Target, a DNA-binding protein from Clostridia: MNYMKTGNTYILRIDRGEDIVKAVNDFCRLENITLGSLSGLGAVDSAKLGLYSIEKQEYIVNEFEGEYEITSLIGNITTKDSIPYIHMHMTISDITGAVMGGHLSEARVAVTCEIVIRTAEGTIEREPDPVIGINMMVFPESSL

Starting antibody Fv: VH: EVQLQQSGTVLARPGTSVKMSCKASGYIFPDDTIHWVKQRPGQGLEWIGSIWMGFRDPNYKQKFKGKAKLTAVTSASTAYMEVNSLTNEDSAVYYCTRGYYYGPPSYWGQGTLVTVSA VL: DIQMTQTTSSLSASLGDRVTIGCRASQDISNDLNWYQQKPDGAVRLLIYYASKLASGVPSRFSGSGSGTHFSLTISNLEQEDIGTYFCHQYYGSIRTFGSGTKLEIK

Modelled complex:
Amino acid sequence: MNYMKTGNTYILRIDRGEDIVKAVNDFCRLENITLGSLSGLGAVDSAKLGLYSIEKQEYIVNEFEGEYEITSLIGNITTKDSIPYIHMHMTISDITGAVMGGHLSEARVAVTCEIVIRTAEGTIEREPDPVIGINMMVFPESSL
Amino acid sequence: EVQLQQSGTVLARPGTSVKMSCKASGYIFPDDTIHWVKQRPGQGLEWIGSIWMGFRDPNYKQKFKGKAKLTAVTSASTAYMEVNSLTNEDSAVYYCTRGYYYGPPSYWGQGTLVTVSA
Amino acid sequence: DIQMTQTTSSLSASLGDRVTIGCRASQDISNDLNWYQQKPDGAVRLLIYYASKLASGVPSRFSGSGSGTHFSLTISNLEQEDIGTYFCHQYYGSIRTFGSGTKLEIK
Repeated sequence: MNYMKTGNTYILRIDRGEDIVKAVNDFCRLENITLGSLSGLGAVDSAKLGLYSIEKQEYIVNEFEGEYEITSLIGNITTKDSIPYIHMHMTISDITGAVMGGHLSEARVAVTCEIVIRTAEGTIEREPDPVIGINMMVFPESSL
Repeated sequence: EVQLQQSGTVLARPGTSVKMSCKASGYIFPDDTIHWVKQRPGQGLEWIGSIWMGFRDPNYKQKFKGKAKLTAVTSASTAYMEVNSLTNEDSAVYYCTRGYYYGPPSYWGQGTLVTVSA
Repeated sequence: DIQMTQTTSSLSASLGDRVTIGCRASQDISNDLNWYQQKPDGAVRLLIYYASKLASGVPSRFSGSGSGTHFSLTISNLEQEDIGTYFCHQYYGSIRTFGSGTKLEIK
């Protein structure tokens, strides 16, 4: 992986054979990124994408093997227990142009994955929601 | 705050199986990973495997494949480990510990003591 | 599997000392290394993650350094509560491994 920082923006290139989720998590720890957003594109040769079921409180998992374009990679960076917490969704397309997507759990880069991270000052902590069963952002009282 | 509560001490005979539990007092989320760690008397920590709770996708150290079975019931915030074909070498304290996806395991259970004797 | 080597199995030091515990990986693991403390009663806590990041609630007298294959944990101003066994732990691959541990005693 290689990167460049300019202002509040990081430009990342994740290389063939690397896992996107691991790379982004490691990077956010390296640079102490605790609040921000990311977007990216590229190609993967494997991916696990999930749909969260509230009823089952688990992901319905779709596994993909083969060559796919990353048509969108979107995420945010917050904290859980004061450690960077990265939440990403991804869409991929196959040779026919059919698109599928979901919550990103793992994906291996086939060619390249290029990501822009935009940082902000501050922190937003996540806490579990006992009804929904996922880590939800917790905000201080609104000042609207 | 999260606390991991593990099931109690087990006295088992050789050749049997044991299933132990690891329950969060708070909530275990779909993105959490539960790791299991073995410690024999007077010895260090040995990683057995992990399970990603929401995906229920277990991963094992090679020597424990077929020996240990990791499962999870996410709605009950509980992970389980079953160890089969018990021998004296399986006598140990077994810890569970929680981390985030690629985050460091940071919350440890109190351990479950398993003693295997004839 | 990635092997983690802690050459020193035990260490004896005095209160106020500065001690350093080493850990070596069998391959380049970047910064994917944690340090854990196990107290004599068996309780385990995370001290350092990502080779050098201090975990929440851990005193600043603990520090981690290194990258790639060579890592160290340093304890400055050793205190009585620092008695225990220290383990390095790699999470570079999907298979995790611990070092064999370094027992720290106060003389």

Binder residues are marked HC (heavy chain) or LC (light chain), and unmarked residues belong to the target. Numbering runs sequentially along each chain, not by an antibody scheme. All structures and binding changes here were computed, and none was observed experimentally.

The site had two main parts. The LC and the tip of CDR-H3 met a helical face running from Val21 to Leu30. The remaining HC contacts spread over strands and loops, including Gln57 to Val61, Lys80 to Tyr85, Ser105, Glu106 and Pro128 to Asn135. Each round was compared with the incumbent, the best design up to that point.

## Round 1

HC D32Y/Y100H scored below the starting design. In CDR-H1, HC Asp32 had only grazed Asn135, while HC Tyr100 in CDR-H3 had rested against Lys80. The variant could not be placed reliably on the target, so its contacts were unknown and neither swap could be singled out.

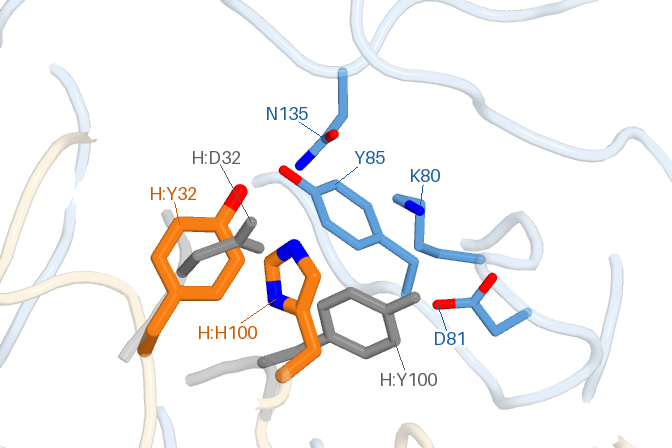
HC D32Y/Y100H near Lys80, Asp81, Tyr85 and Asn135, with old side chains gray, new ones orange and target residues blue. Throughout, dashed lines are the polar contacts of just the one model drawn; the text follows the consensus of the predictions, so the two can differ.

## Round 2

HC Y102L with LC Y50R also scored below the incumbent. Both tyrosines had covered the helical face: HC Tyr102 lay on Val21, Lys22 and Asn25 and hydrogen-bonded to Asp19, and LC Tyr50 lay on Asp26, Arg29 and Leu30. No dependable pose emerged. Losing two broad rings and bringing positive charge near Arg29 were plausible costs.

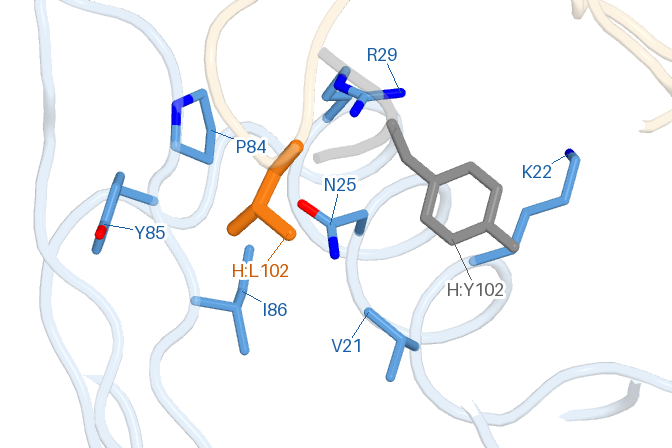
HC Y102L, laid onto the earlier pose, near Val21, Lys22, Asn25 and Arg29.

## Round 3

Pairing HC R56F with LC D32H gave a score below the incumbent's. HC Arg56 in CDR-H2 had formed a salt bridge with Glu58, and LC Asp32 in CDR-L1 another with Lys22. The variant's placement was uncertain, but giving up both charge pairs probably hurt.

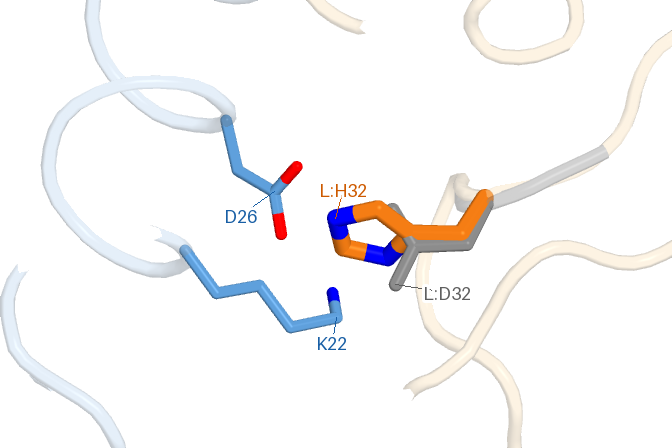
LC D32H, laid onto the earlier pose, beside Lys22 and Asp26.

## Round 4

LC Y92F scored about level with the incumbent and was not kept. Either ring at this CDR-L3 position merely brushed Lys22, suggesting that the hydroxyl contributed little. Small shifts in CDR-H1 contacts brought no net gain.

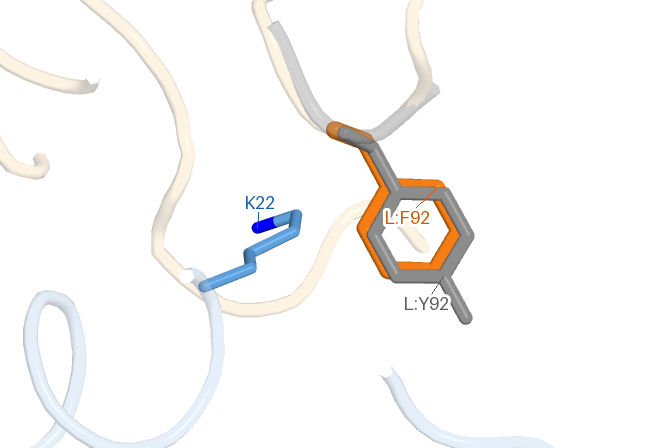
LC Y92F next to Lys22.

## Round 5

HC P30A/Y101R scored far above the starting design and became the incumbent. HC Pro30 had sat against Tyr52, Gly133 and Ile134. Alanine packed on Tyr52 and Tyr59 and made a backbone-to-backbone hydrogen bond with Gly133, plausibly using the amide hydrogen that proline lacks.

In CDR-H3, HC Tyr101 had hardly reached Ser105 and Glu106. The long, positive arginine hydrogen-bonded to the side chain and backbone of Ser105 and formed a salt bridge with Glu106. Both swaps added polar contacts, and their shares of the gain could not be separated.

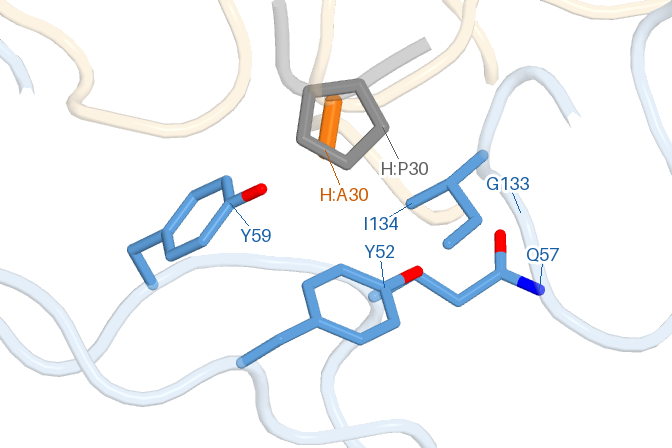
HC P30A among Tyr52, Gln57, Tyr59, Gly133 and Ile134.

## Round 6

LC Y49V/Y50W scored below the incumbent. The framework residue LC Tyr49 had leaned on Arg29, whereas the shorter valine held no lasting contact. In CDR-L2, LC Tyr50 had covered Asp26 and Leu30, but tryptophan lay on Arg29, Ile83 and Pro84. Arg29 gained a hydrogen bond to LC Asn31 and lost one to the backbone of HC Tyr102. The original rings apparently fitted the helix better.

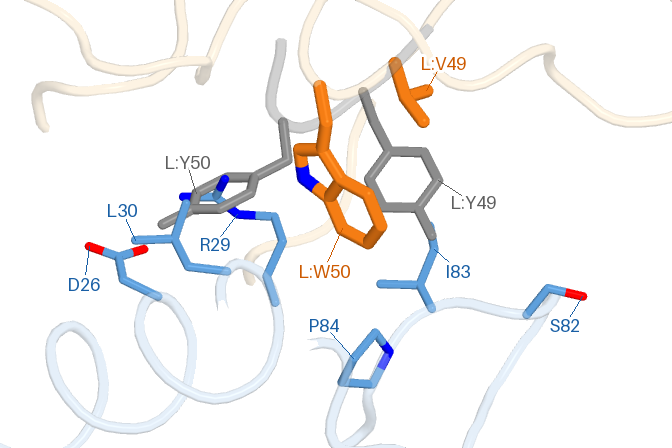
LC Y49V/Y50W near Asp26, Arg29, Leu30, Ile83 and Pro84.

## Round 7

With LC D32W, the score fell far below the incumbent's. The salt bridge to Lys22 disappeared, and tryptophan settled on Arg29 and Ile83. HC Tyr27, far from the swap, picked up Gln57 and Gly133, suggesting that the whole binder had shifted. The new packing seemed a poor substitute for the charge pair.

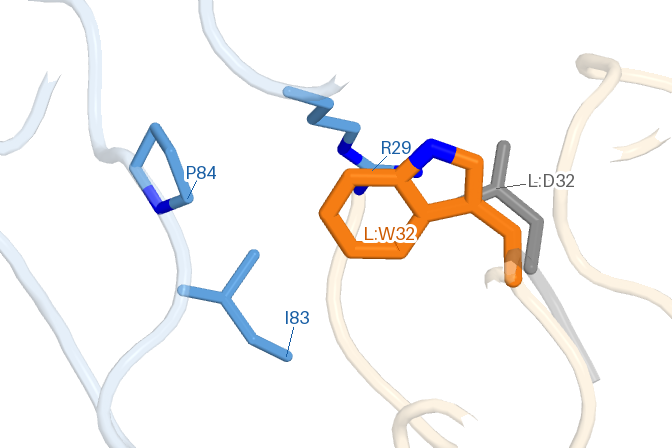
LC D32W near Arg29, Ile83 and Pro84, with the old binder laid onto the new pose.

## Round 8

HC F29Y with LC D32L scored far below the incumbent. HC Phe29 in CDR-H1 had nestled against Pro128, Asp129, Pro130, Gly133 and Ile134. Tyrosine added a hydroxyl at that position, while leucine removed the LC charge that paired with Lys22. With no trustworthy pose, either swap could have been responsible.

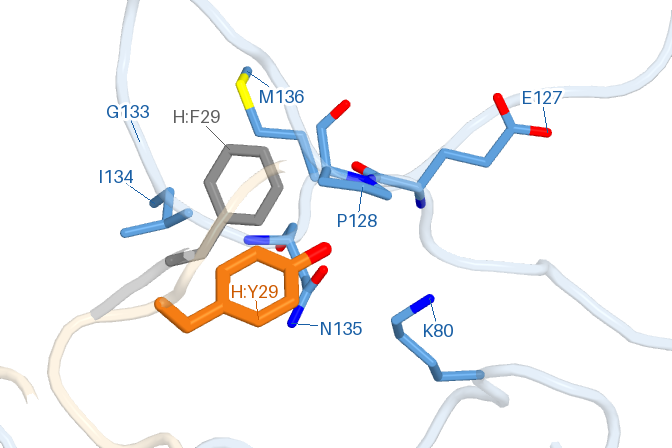
HC F29Y, laid onto the earlier pose, near Pro128, Gly133, Ile134 and Asn135.

## Round 9

HC F29Y/A30S came in below the incumbent. HC Tyr29 kept none of phenylalanine's steady contacts, perhaps because the longer ring did not fit. HC Ser30 still touched Tyr52 and hydrogen-bonded to the Gly133 backbone, but lost alanine's packing on Tyr59. Both positions gave up contact.

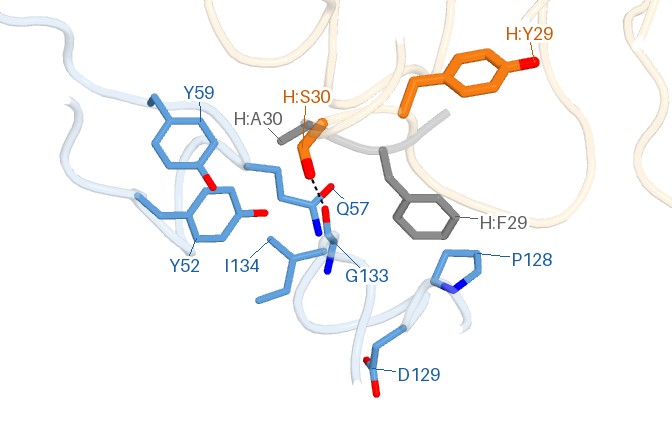
HC F29Y/A30S near Tyr52, Tyr59, Pro128, Gly133 and Ile134.

## Round 10

LC D32E scored below the incumbent. Like aspartate, glutamate paired with Lys22 and sat close to the like-charged Asp26, so the contacts did not explain the drop. Negative charge alone was apparently not enough, and side-chain length may also have mattered.

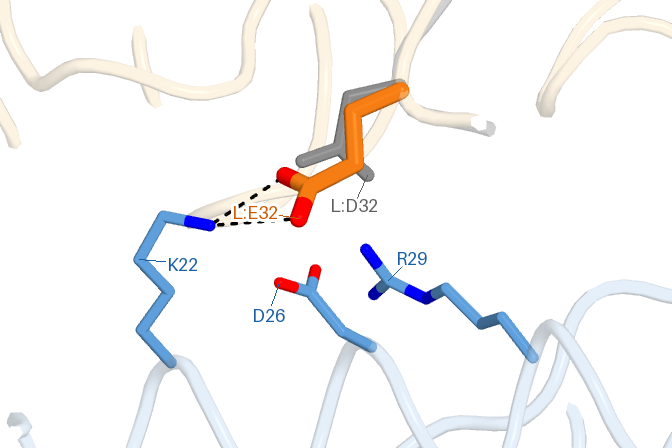
LC D32E beside Lys22, Asp26 and Arg29.

## Round 11

For HC D31Q, the score was far below the incumbent's. HC Asp31 in CDR-H1 had hydrogen-bonded to Tyr85 and the Asn135 backbone. Glutamine kept both bonds, added one to the Asn135 side chain and packed on Ile134. Elsewhere, HC Arg56 lost a hydrogen bond to the Tyr59 backbone. These contacts hardly accounted for so large a drop, and the lost charge may have mattered.

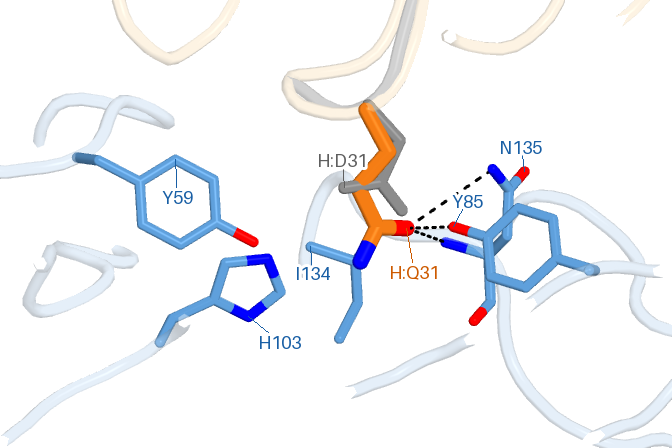
HC D31Q among Tyr59, Tyr85, His103, Ile134 and Asn135.

## Round 12

HC D31N with LC N31D scored far below the incumbent, too. LC Asn31 had made no stable contact, and the variant had no reliable pose. Asparagine preserved the size of HC Asp31 but not its charge. Together with round 11, this hinted that the charge counted, although the LC swap may have contributed.

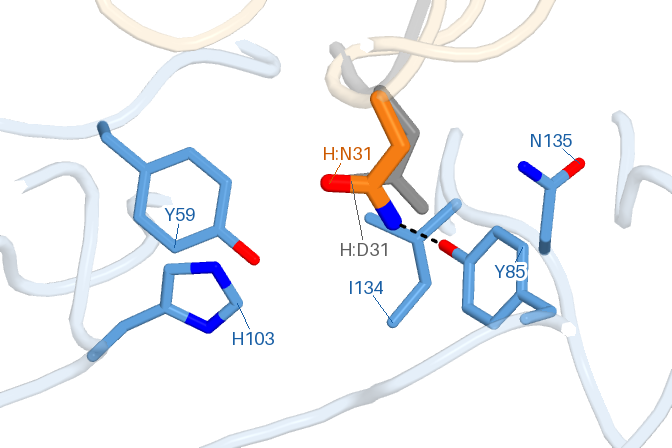
HC D31N near Tyr59, Tyr85, His103, Ile134 and Asn135.

## Round 13

HC G54D dropped the score far below the incumbent's. HC Gly54 in CDR-H2 had bonded backbone to backbone with Tyr59, on a target strand. The variant could not be positioned with confidence. Such a close approach may have required glycine's small size or flexibility, and aspartate would also have brought negative charge near Glu58.

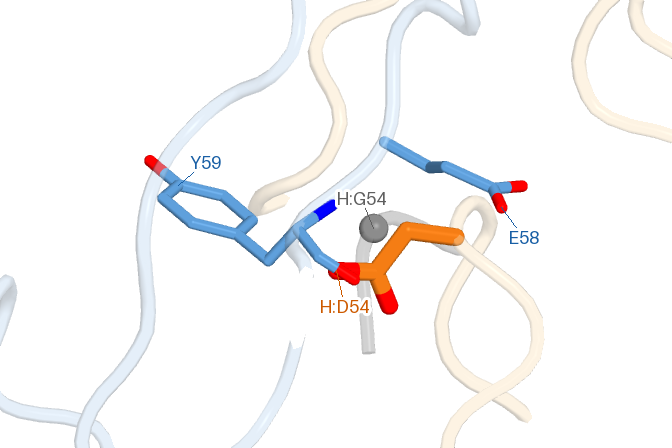
HC G54D, laid onto the earlier pose, beside Glu58 and Tyr59.

## Round 14

HC F29S/W52R scored above the incumbent and replaced it. HC Ser29 gave up phenylalanine's contacts with Asp129, Pro130 and Gly133, but still touched Pro128 and Ile134 and gained a hydrogen bond to Asn135. In CDR-H2, HC Arg52 hydrogen-bonded to Ser105, where tryptophan had only packed.

Nearby, HC Asp31 switched its hydrogen bond from Tyr85 to Tyr59, HC Asp32 gained one to Asn135, and HC Phe55 left Leu49 and Gly50. The richer polar network probably outweighed the lost packing, though neither swap was tested alone.

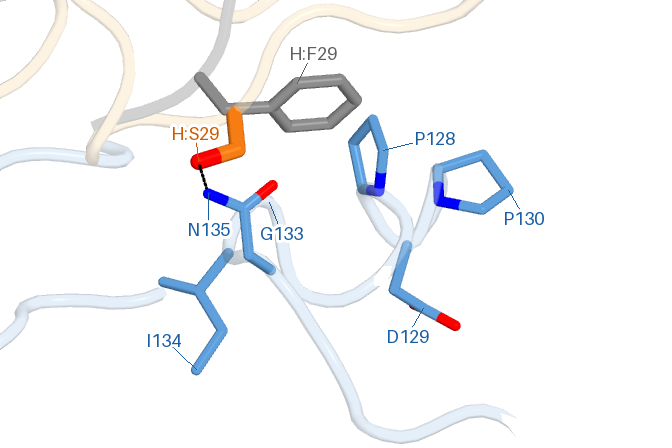
HC F29S near Pro128, Pro130, Gly133, Ile134 and Asn135.

## Round 15

HC Y100Q scored above the incumbent and was kept. HC Tyr100 had packed on Lys80, Ile83 and Tyr85 and hydrogen-bonded to the Pro84 backbone. Glutamine still lay against Tyr85 and bonded to the backbones of both Ile83 and Pro84. Its flexible amide seemed to suit this exposed backbone better than a ring did. LC Lys53 also traded a hydrogen bond to the Leu30 backbone for one to Asn32.

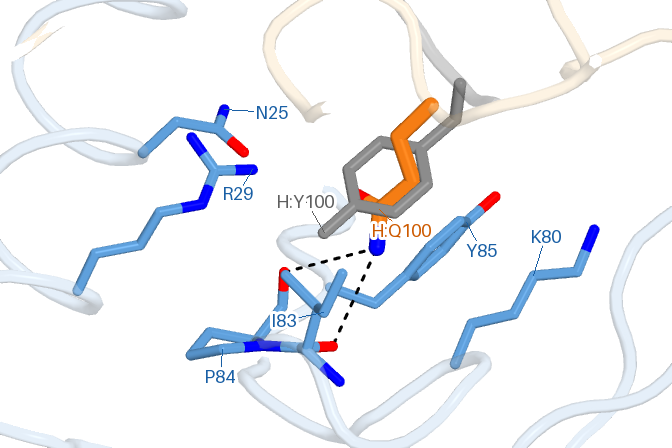
HC Y100Q near Lys80, Ile83, Pro84 and Tyr85.

## What the predictions favored

The best design overall came from round 15 and carried HC F29S/P30A/W52R/Y100Q/Y101R with an unchanged LC. It scored far above the start, and its predicted interface was moderately confident.

Final sequence: VH: EVQLQQSGTVLARPGTSVKMSCKASGYISADDTIHWVKQRPGQGLEWIGSIRMGFRDPNYKQKFKGKAKLTAVTSASTAYMEVNSLTNEDSAVYYCTRGQRYGPPSYWGQGTLVTVSA VL: DIQMTQTTSSLSASLGDRVTIGCRASQDISNDLNWYQQKPDGAVRLLIYYASKLASGVPSRFSGSGSGTHFSLTISNLEQEDIGTYFCHQYYGSIRTFGSGTKLEIK

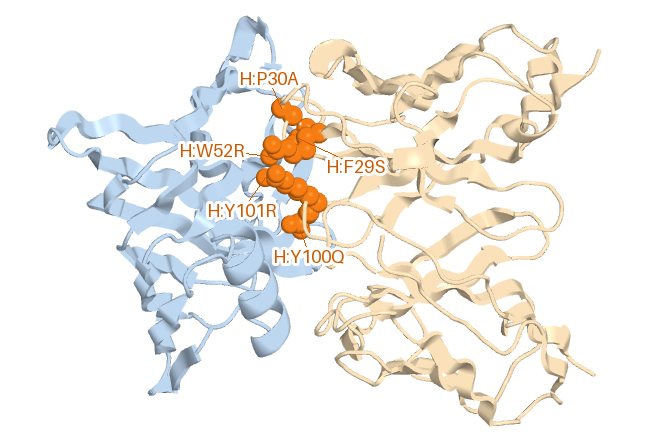
The final complex, with the target pale blue, the binder pale orange and side chains that differ from the start as orange spheres.

On the HC side, the predictions favored well-placed polar groups. Glutamine at HC 100 met the Ile83 and Pro84 backbone, the only gain traced to a single swap. Arginines at HC 52 and 101 reached Ser105, with the latter also pairing with Glu106. In CDR-H1, serine at HC 29 bonded to Asn135, and alanine at HC 30 bonded through its backbone to Gly133.

The predictions also favored keeping glycine at HC 54 against Tyr59, aspartate at HC 31, and aspartate at LC 32 opposite Lys22. Tyrosines at HC 102, LC 49 and LC 50 covered the helical face, and HC Arg56 paired with Glu58, though these four were only changed in double swaps.

The changes to avoid, on these predictions, were replacing HC Gly54, neutralizing HC Asp31, lengthening or neutralizing LC Asp32, and probably placing tyrosine at HC 29. Extra bulk or extra contacts alone did not ensure stronger predicted binding.